# Designing a nanobody against a RelE/ParE family toxin

The target is a RelE/ParE family toxin of a type II toxin-antitoxin system, from Terrabacteria group bacteria. Its site spans strands and neighbouring loops, one rich in arginine.

Target sequence: MRRVSFCEEARAEFDEALAFYTAERVSLGEAFVAAVESATQRAQRHPESAPVIRGRVRWMHVERFPFSVFYSLVDDSIRVLAVAHERRRPFYWFSRR

Starting nanobody: QVQLQESGGGLVQAGGSLRLSCKASGIILRDLRTTWYRQAPGKERELVALINLGGHTGTVDSVKGRFTISRDNVQNTVYLEMNNLKPEDTAVYYCNALDFRRSRDYWGQGTQVTVSS

Folding the sequences together gives this model.
Amino acid sequence: MRRVSFCEEARAEFDEALAFYTAERVSLGEAFVAAVESATQRAQRHPESAPVIRGRVRWMHVERFPFSVFYSLVDDSIRVLAVAHERRRPFYWFSRR
Amino acid sequence: QVQLQESGGGLVQAGGSLRLSCKASGIILRDLRTTWYRQAPGKERELVALINLGGHTGTVDSVKGRFTISRDNVQNTVYLEMNNLKPEDTAVYYCNALDFRRSRDYWGQGTQVTVSS
């Protein structure tokens, strides 16, 4: 199975969103974690099945949440560049590695 | 029943302009991310432009400054204004709307844009 890593900014975005949903309800935070994990697992199994959006970056929707996971393939590994809320400016993560 | 219907495609000379429309029924585009994709023969479908829930827009570098995406919430329609068209813009253009609550996206049938030299 391909390795998945989060850049620093993407991890911070994930942690912030998790804290937000957990404060609303613990079970909602748990559902968010599961949905993000599901998105990264789909990218791991079929990394090129998701659309390319800019450069070599692809995206996967986080099911039932207004978030998407943005990732690229690096040496047969999945690099998560953003866990982005759908209201954020498009491509704000563009310079991330 | 949800439908996305693209229109406005056609044949145009290089340097010309077209305006594509994506009219929705059965869903409200204001609450969804709407994306224009295009696919040329033998190539992957690629993102062109998007407008998100907050009304922010983005375009890919190859069309930056030439294409503009917008949304009319009264008409429930998303537009792609294409200026200074080039032969490499020739493709079938597709409208996509993502309903994140249902984890479902919807696609139009596509509209052909052909740019002649």
């Amino acid at each position: 199975m391909r390795r998945v890593s989060f850049c620093e900014e993407a991890r911070a975005e994930f942690d912030e969103a998790l804290a937000f949903y957990t404060a609303e309800r613990v079970s909602l935070g748990e559902a968010f974690v599961a949905a993000v994990e599901s998105a990264t697992q789909r990218a791991q199994r079929h990394p090129e099945s998701a659309p390319v959006i800019r450069g070599r970056v692809r995206w996967m929707h986080v099911e039932r949440f207004p978030f998407s996971v943005f990732y690229s393939l690096v040496d047969d590994s999945i690099r998560v560049l953003a866990v982005a809320h759908e209201r954020r400016r498009p491509f704000y993560w563009f310079s991330r590695r | 029943q949800v439908q996305l219907q693209e229109s406005g495609g056609g044949l145009v000379q290089a340097g010309g302009s077209l305006r594509l429309s994506c009219k929705a029924s059965g869903i409200i585009l204001r609450d969804l991310r709407t994306t224009w994709y295009r696919q040329a023969p033998g190539k992957e479908r690629e993102l062109v432009a998007l407008i998100n829930l907050g009304g922010h827009t983005g375009t890919v570098d190859s069309v930056k400054g030439r294409f503009t995406i917008s949304r009319d919430n009264v008409q429930n329609t998303v537009y792609l204004e294409m200026n200074n068209l080039k032969p490499e813009d020739t493709a079938v253009y597709y409208c996509n709307a993502l309903d994140f609550r249902r984890s479902r996206d919807y696609w139009g049938q596509g509209t052909q844009v052909t740019v002649s030299s």

All structures and outcomes here are computed, and none is measured. Numbering is sequential along each chain, without an antibody scheme. Mutations are always in the nanobody, and the residues they touch are the target's. Each variant is built on and compared with the best design so far, and only improvements are kept.

## The three CDR loops

CDR1's Arg33 packs on Trp59, hydrogen-bonds to Ser68 and salt-bridges to Glu86. CDR3's Phe100 rests on Phe65 and Pro66. How would Arg33 to Gln with Phe100 to Pro fare?

Prediction: Likely far worse, with no reliable binding pose. Losing the charge, the aromatic ring or both could be responsible.

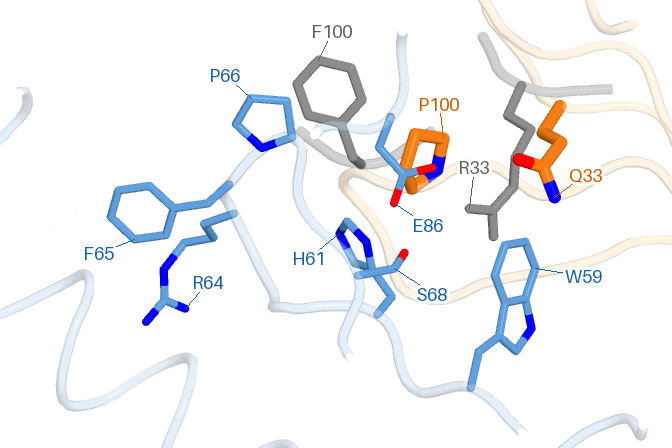
Arg33 to Gln and Phe100 to Pro near target Trp59, Phe65 and Glu86, with old side chains gray, new ones orange and target residues blue. Only one of the repeated predictions is pictured each time, with dashes for its possible hydrogen bonds; a bond that most other predictions lack is treated as absent in the text.

In CDR2, Thr57 grazes Pro90, while Gly58 grazes Pro90 and Phe91. True or false: Thr57 to Arg with Gly58 to Leu weakens binding.

Prediction: True, greatly. No convincing pose emerges, perhaps because the larger side chains crowd this edge.

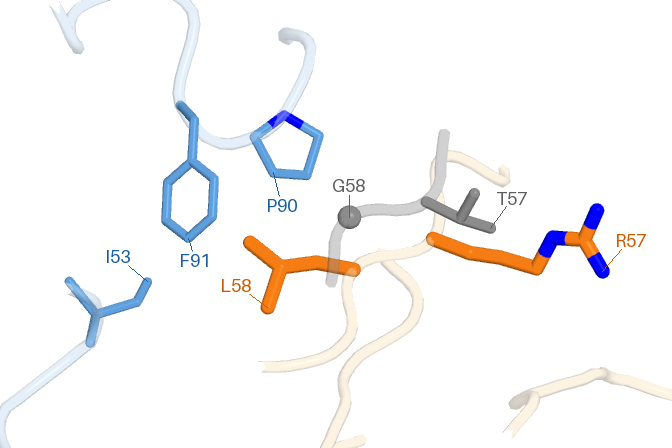
Thr57 to Arg and Gly58 to Leu near target Pro90 and Phe91.

Arg33 meets Trp59, Ser68 and Glu86, whereas CDR3's Arg104 has no lasting contact. Does Arg33 to Gln with Arg104 to Ala hurt binding?

Prediction: Yes, severely, leaving the pose uncertain. Suspicion falls on Gln33, which cannot form the salt bridge, though neither mutation is tried alone.

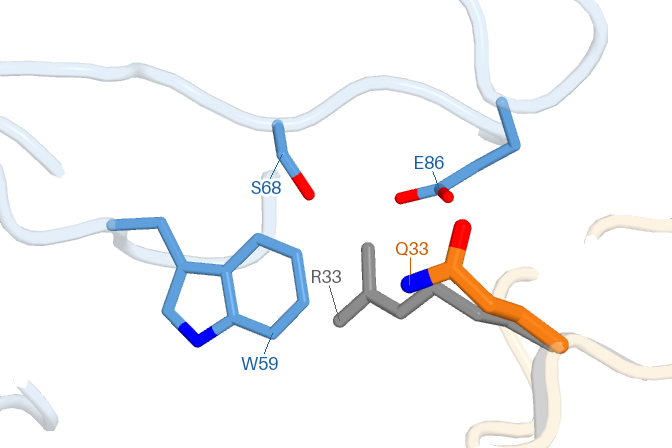
Arg33 to Gln, overlaid on the earlier pose, near target Trp59, Ser68 and Glu86.

CDR2's His56 lies against Arg89, and Gly58 brushes Pro90 and Phe91. How would His56 to Trp with Gly58 to Val fare?

Prediction: Likely worse, without a dependable pose. Added bulk is again a plausible cause.

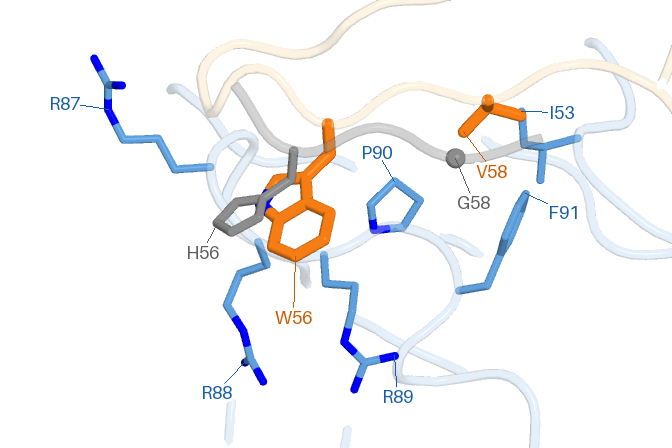
His56 to Trp and Gly58 to Val near target Arg89, Pro90 and Phe91.

## CDR3 and target residues 61 to 66

Phe100 covers Phe65 and Pro66, while Gly58 skims Pro90 and Phe91. True or false: Gly58 to His with Phe100 to Pro weakens binding.

Prediction: True, by a wide margin, and no clear pose forms. Proline removes the aromatic surface and constrains the backbone, though His58 may also interfere.

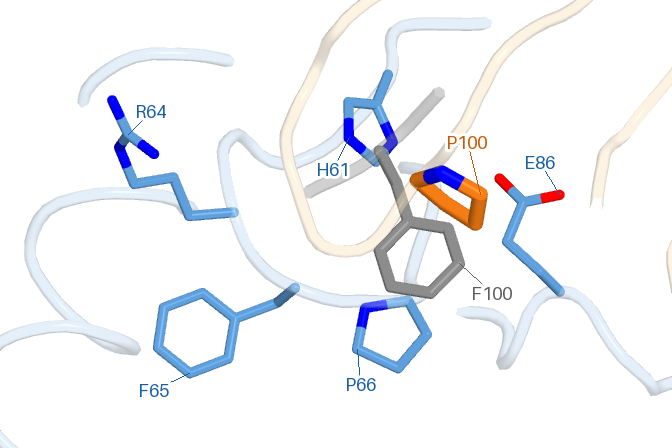
Phe100 to Pro near target Arg64, Phe65 and Pro66.

His56 packs on Arg89, and Phe100 on Phe65 and Pro66. Does His56 to Gln with Phe100 to Trp hurt binding?

Prediction: No, it helps greatly, and both mutations are kept. Gln56 still meets Arg89, Trp100 adds packing on Arg64, and nanobody Asn52 gains a hydrogen bond to Arg87's backbone. The broader ring may cover this loop better, but the pair shares the credit.

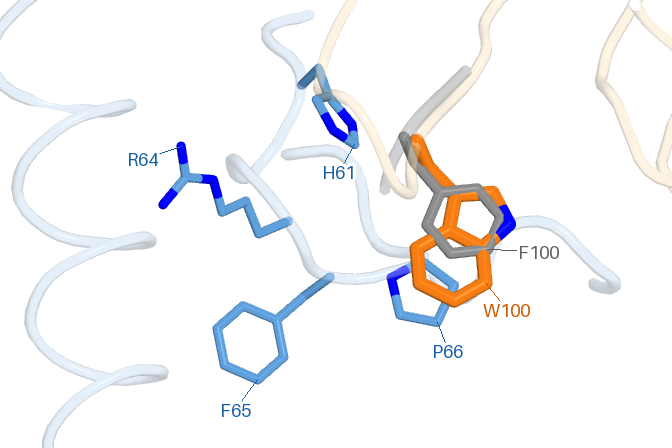
Phe100 to Trp near target Arg64, Phe65 and Pro66.

CDR1's Leu29 has no stable contact, and CDR3's Leu98 rests on His61. How would Leu29 to Phe with Leu98 to Tyr fare?

Prediction: Likely better, so both carry forward. Phe29 makes no steady contact, while Tyr98 packs on His61. Nanobody Arg33 and Asp105 gain hydrogen bonds to His61, and nanobody Leu53 bonds backbone to backbone with Glu86. Tyrosine may help organize this polar patch.

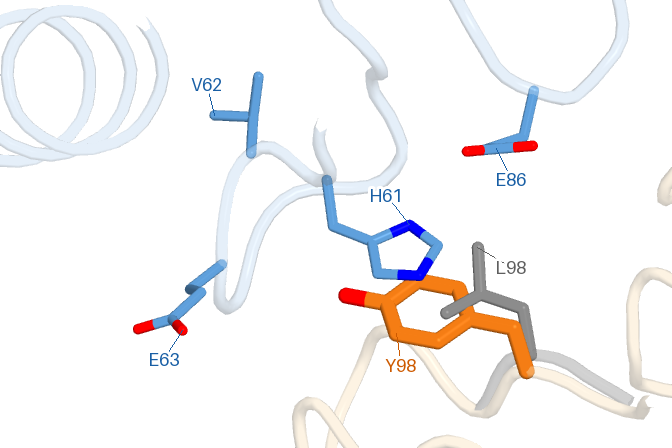
Leu98 to Tyr near target His61 and Glu86.

CDR3's Arg101 and Arg102 only brush Arg64. True or false: Arg101 to Lys with Arg102 to Ile weakens binding.

Prediction: False; binding barely shifts, and the arginines stay. The replacements touch Arg64 just as lightly, suggesting these side chains contribute little.

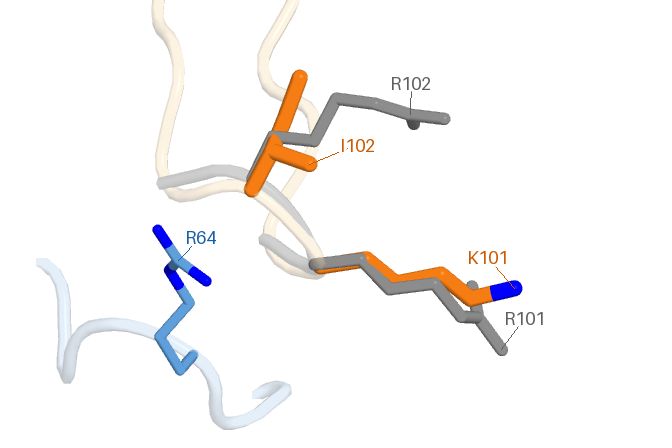
Arg101 to Lys and Arg102 to Ile near target Arg64.

## CDR2 and target residues 86 to 91

CDR2's Asn52 hydrogen-bonds to the backbone of Arg87 and Arg88 and packs on Arg87 and Pro90. Tyr98 lies on His61. Does Asn52 to Glu with Tyr98 to Pro hurt binding?

Prediction: Yes, badly, with no trustworthy pose. Glutamate lacks asparagine's hydrogen-bond donor, and proline cannot replace the aromatic ring; either could matter.

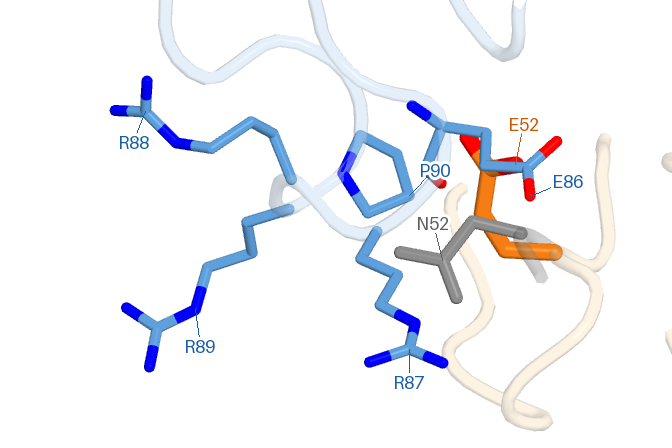
Asn52 to Glu near target Arg87, Arg88 and Pro90.

CDR2's Leu50 nestles against Trp59, Pro90 and Phe91, beside Asn52's bonds to Arg87 and Arg88. How would Leu50 to Gly with Asn52 to Gly fare?

Prediction: Likely far worse. Both glycines only graze the target, and hydrogen bonds to Val52, His61 and Arg64 disappear elsewhere. New packing by nanobody Val60 and Tyr98 apparently cannot compensate.

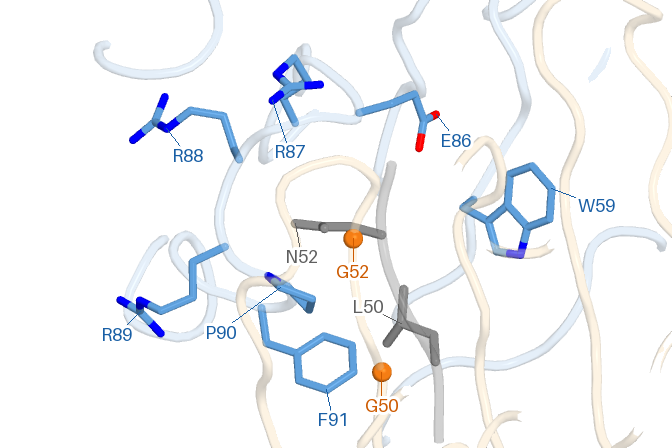
Leu50 to Gly and Asn52 to Gly near target Trp59, Arg87 and Pro90.

Gly58 lightly touches Pro90 and Phe91. CDR3's Ser103 packs on Glu63 and hydrogen-bonds to Arg64's backbone. True or false: Gly58 to Leu with Ser103 to Trp weakens binding.

Prediction: True, greatly, and the pose is unresolved. Both add bulk, and tryptophan also removes serine's hydroxyl.

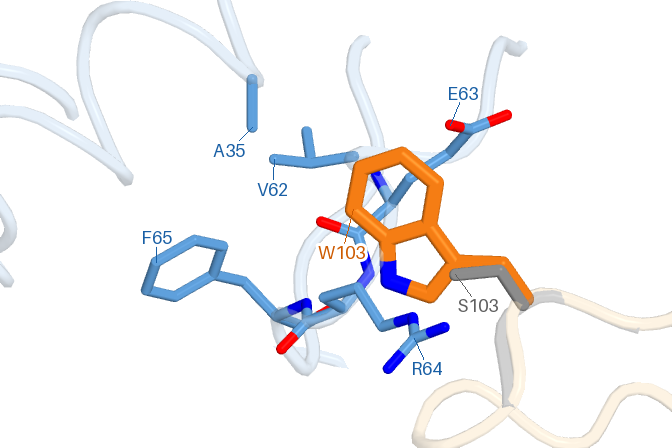
Ser103 to Trp, overlaid on the earlier pose, near target Glu63 and Arg64.

Asn52 holds the backbone of Arg87 and Arg88. Neighbouring Leu53 packs on Glu86 and Arg87 and makes a backbone bond with Glu86. Does Asn52 to Asp with Leu53 to Ile hurt binding?

Prediction: Yes, severely, with no reliable pose. Despite the nearby arginines, a neutral hydrogen-bond donor may matter more at 52 than negative charge. Isoleucine's branching could also disturb the backbone.

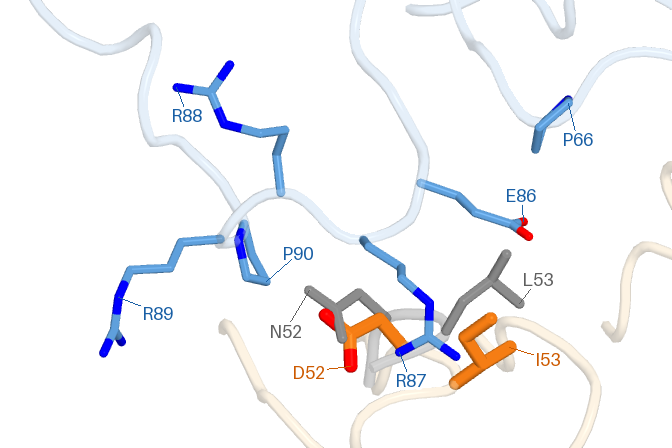
Asn52 to Asp and Leu53 to Ile near target Glu86, Arg87 and Arg88.

Leu50 touches Trp59, Pro90 and Phe91, while Leu53 lies along Glu86 and Arg87. How would Leu50 to Phe with Leu53 to Tyr fare?

Prediction: Likely far worse, with no convincing pose. One or both rings may be too large.

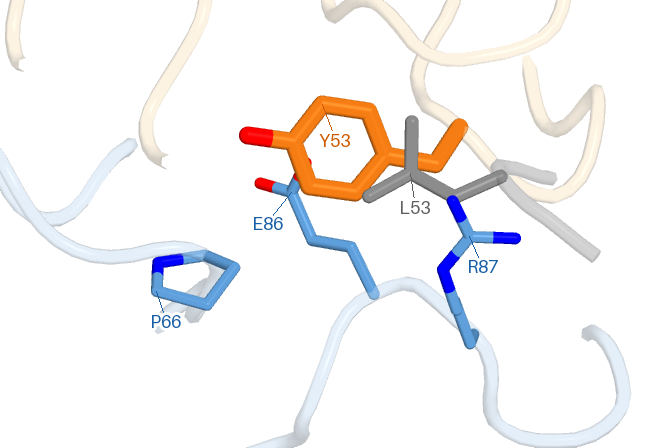
Leu53 to Tyr near target Pro66, Glu86 and Arg87.

Leu50 sits among Trp59, Pro90 and Phe91, and Tyr98 against His61. True or false: Leu50 to Trp with Tyr98 to His weakens binding.

Prediction: True, considerably. The pose shifts, Trp50 packs only on Trp59, and His98 has no steady contact. Framework bonds to Val52, Arg58 and Trp59 vanish, suggesting that tryptophan may displace the nanobody.

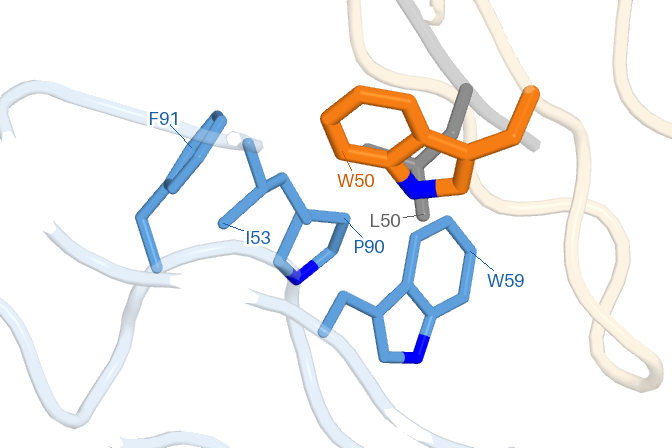
Leu50 to Trp near target Trp59, Pro90 and Phe91.

## Around target His61

Tyr98 packs on His61, and CDR3's Asp105 hydrogen-bonds to it. Does Tyr98 to Phe with Asp105 to Thr hurt binding?

Prediction: Yes, it hurts. Phe98 keeps the packing, but Thr105 loses contact. Nanobody Arg33 loses its His61 bond, and nanobody Tyr37 releases Pro51 and Trp59. The hydroxyl, the carboxylate or both probably support this network.

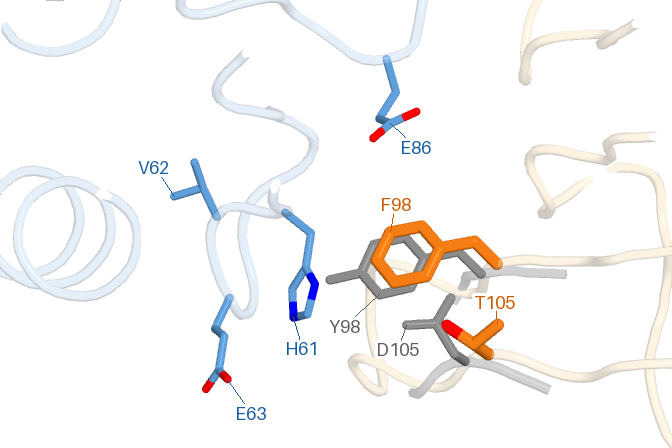
Tyr98 to Phe and Asp105 to Thr near target His61 and Glu63.

## CDR2 beside target Arg87 and Pro90

CDR2's Gly54 grazes Arg87, and Thr57 grazes Pro90. How would Gly54 to Ala with Thr57 to Leu fare?

Prediction: Likely better, and both are kept. Ala54 packs on Arg87, while Leu57 still only skims Pro90. Nanobody Leu53 trades packing on Arg87 for a backbone hydrogen bond to it. Alanine's methyl may fill a small gap, though its effect is not isolated.

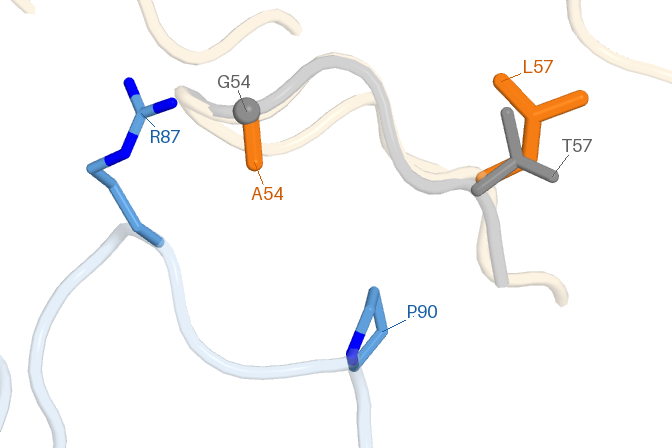
Gly54 to Ala and Thr57 to Leu near target Arg87 and Pro90.

Leu50 now packs on Pro90 and Phe91, and Arg102 brushes Arg64. True or false: Leu50 to Ala with Arg102 to Gln weakens binding.

Prediction: True, greatly. Both replacements make only faint contact, and nanobody Tyr37 loses its bond to Trp59. Since position 102 tolerated isoleucine, lost leucine packing is the likelier cause.

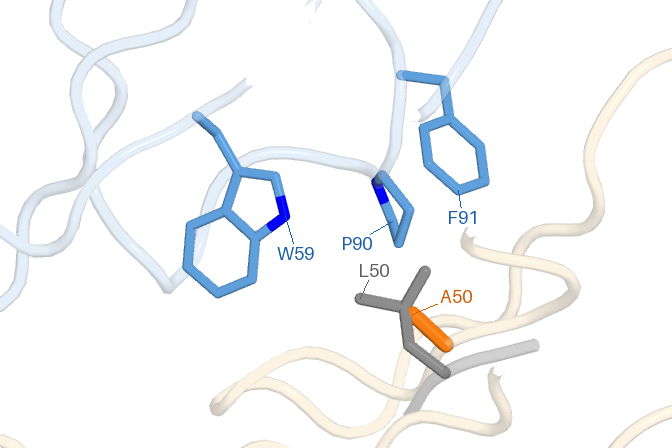
Leu50 to Ala near target Trp59, Pro90 and Phe91.

Gly58 skims Pro90 and Phe91, and neighbouring Thr59 skims Phe91. Does Gly58 to Thr with Thr59 to Ser hurt binding?

Prediction: Yes, it hurts. Thr58 packs on Pro90 and Phe91, and Ser59 still grazes Phe91. However, nanobody Leu50 loses Phe91, and Asn52 loses its Arg87 bond. A side chain at 58 may displace better contacts.

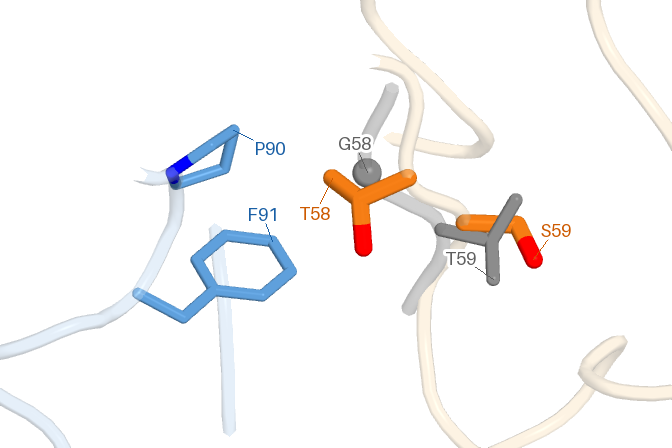
Gly58 to Thr and Thr59 to Ser near target Pro90 and Phe91.

## What this target wants

The best design overall carries Phe29, Ala54, Gln56, Leu57, Tyr98 and Trp100. It is predicted to bind far better than the start, with a confidently modelled interface.

Final nanobody: QVQLQESGGGLVQAGGSLRLSCKASGIIFRDLRTTWYRQAPGKERELVALINLAGQLGTVDSVKGRFTISRDNVQNTVYLEMNNLKPEDTAVYYCNAYDWRRSRDYWGQGTQVTVSS

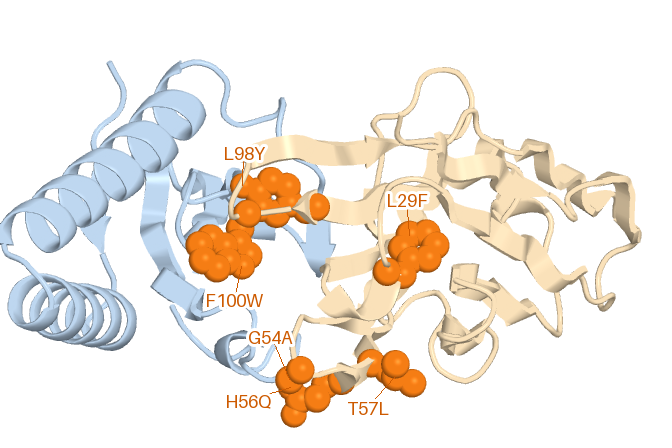
The final complex, with the target pale blue, the nanobody pale orange and mutated side chains as orange spheres.

Because mutations come in pairs, single-position preferences are inferences. The predictions favor Trp100 over the target's Arg64 to Pro66, with small, polar Ser103 nearby. They favor Arg33, Tyr98 and Asp105 around target His61, with Arg33 also pairing with target Glu86.

Along the target's arginine-rich loop, they favor leucines at 50 and 53, neutral Asn52 for backbone hydrogen bonds, small Ala54 and polar Gln56. The unmutated framework contributes packing through Tyr37 and Leu47, and salt bridges from Glu44 and Asp61 to target Arg58 and Arg54.

The predictions argue against shrinking or enlarging Leu50, acids at 52, proline at 98 or 100, and any of the side chains tried in place of Gly58.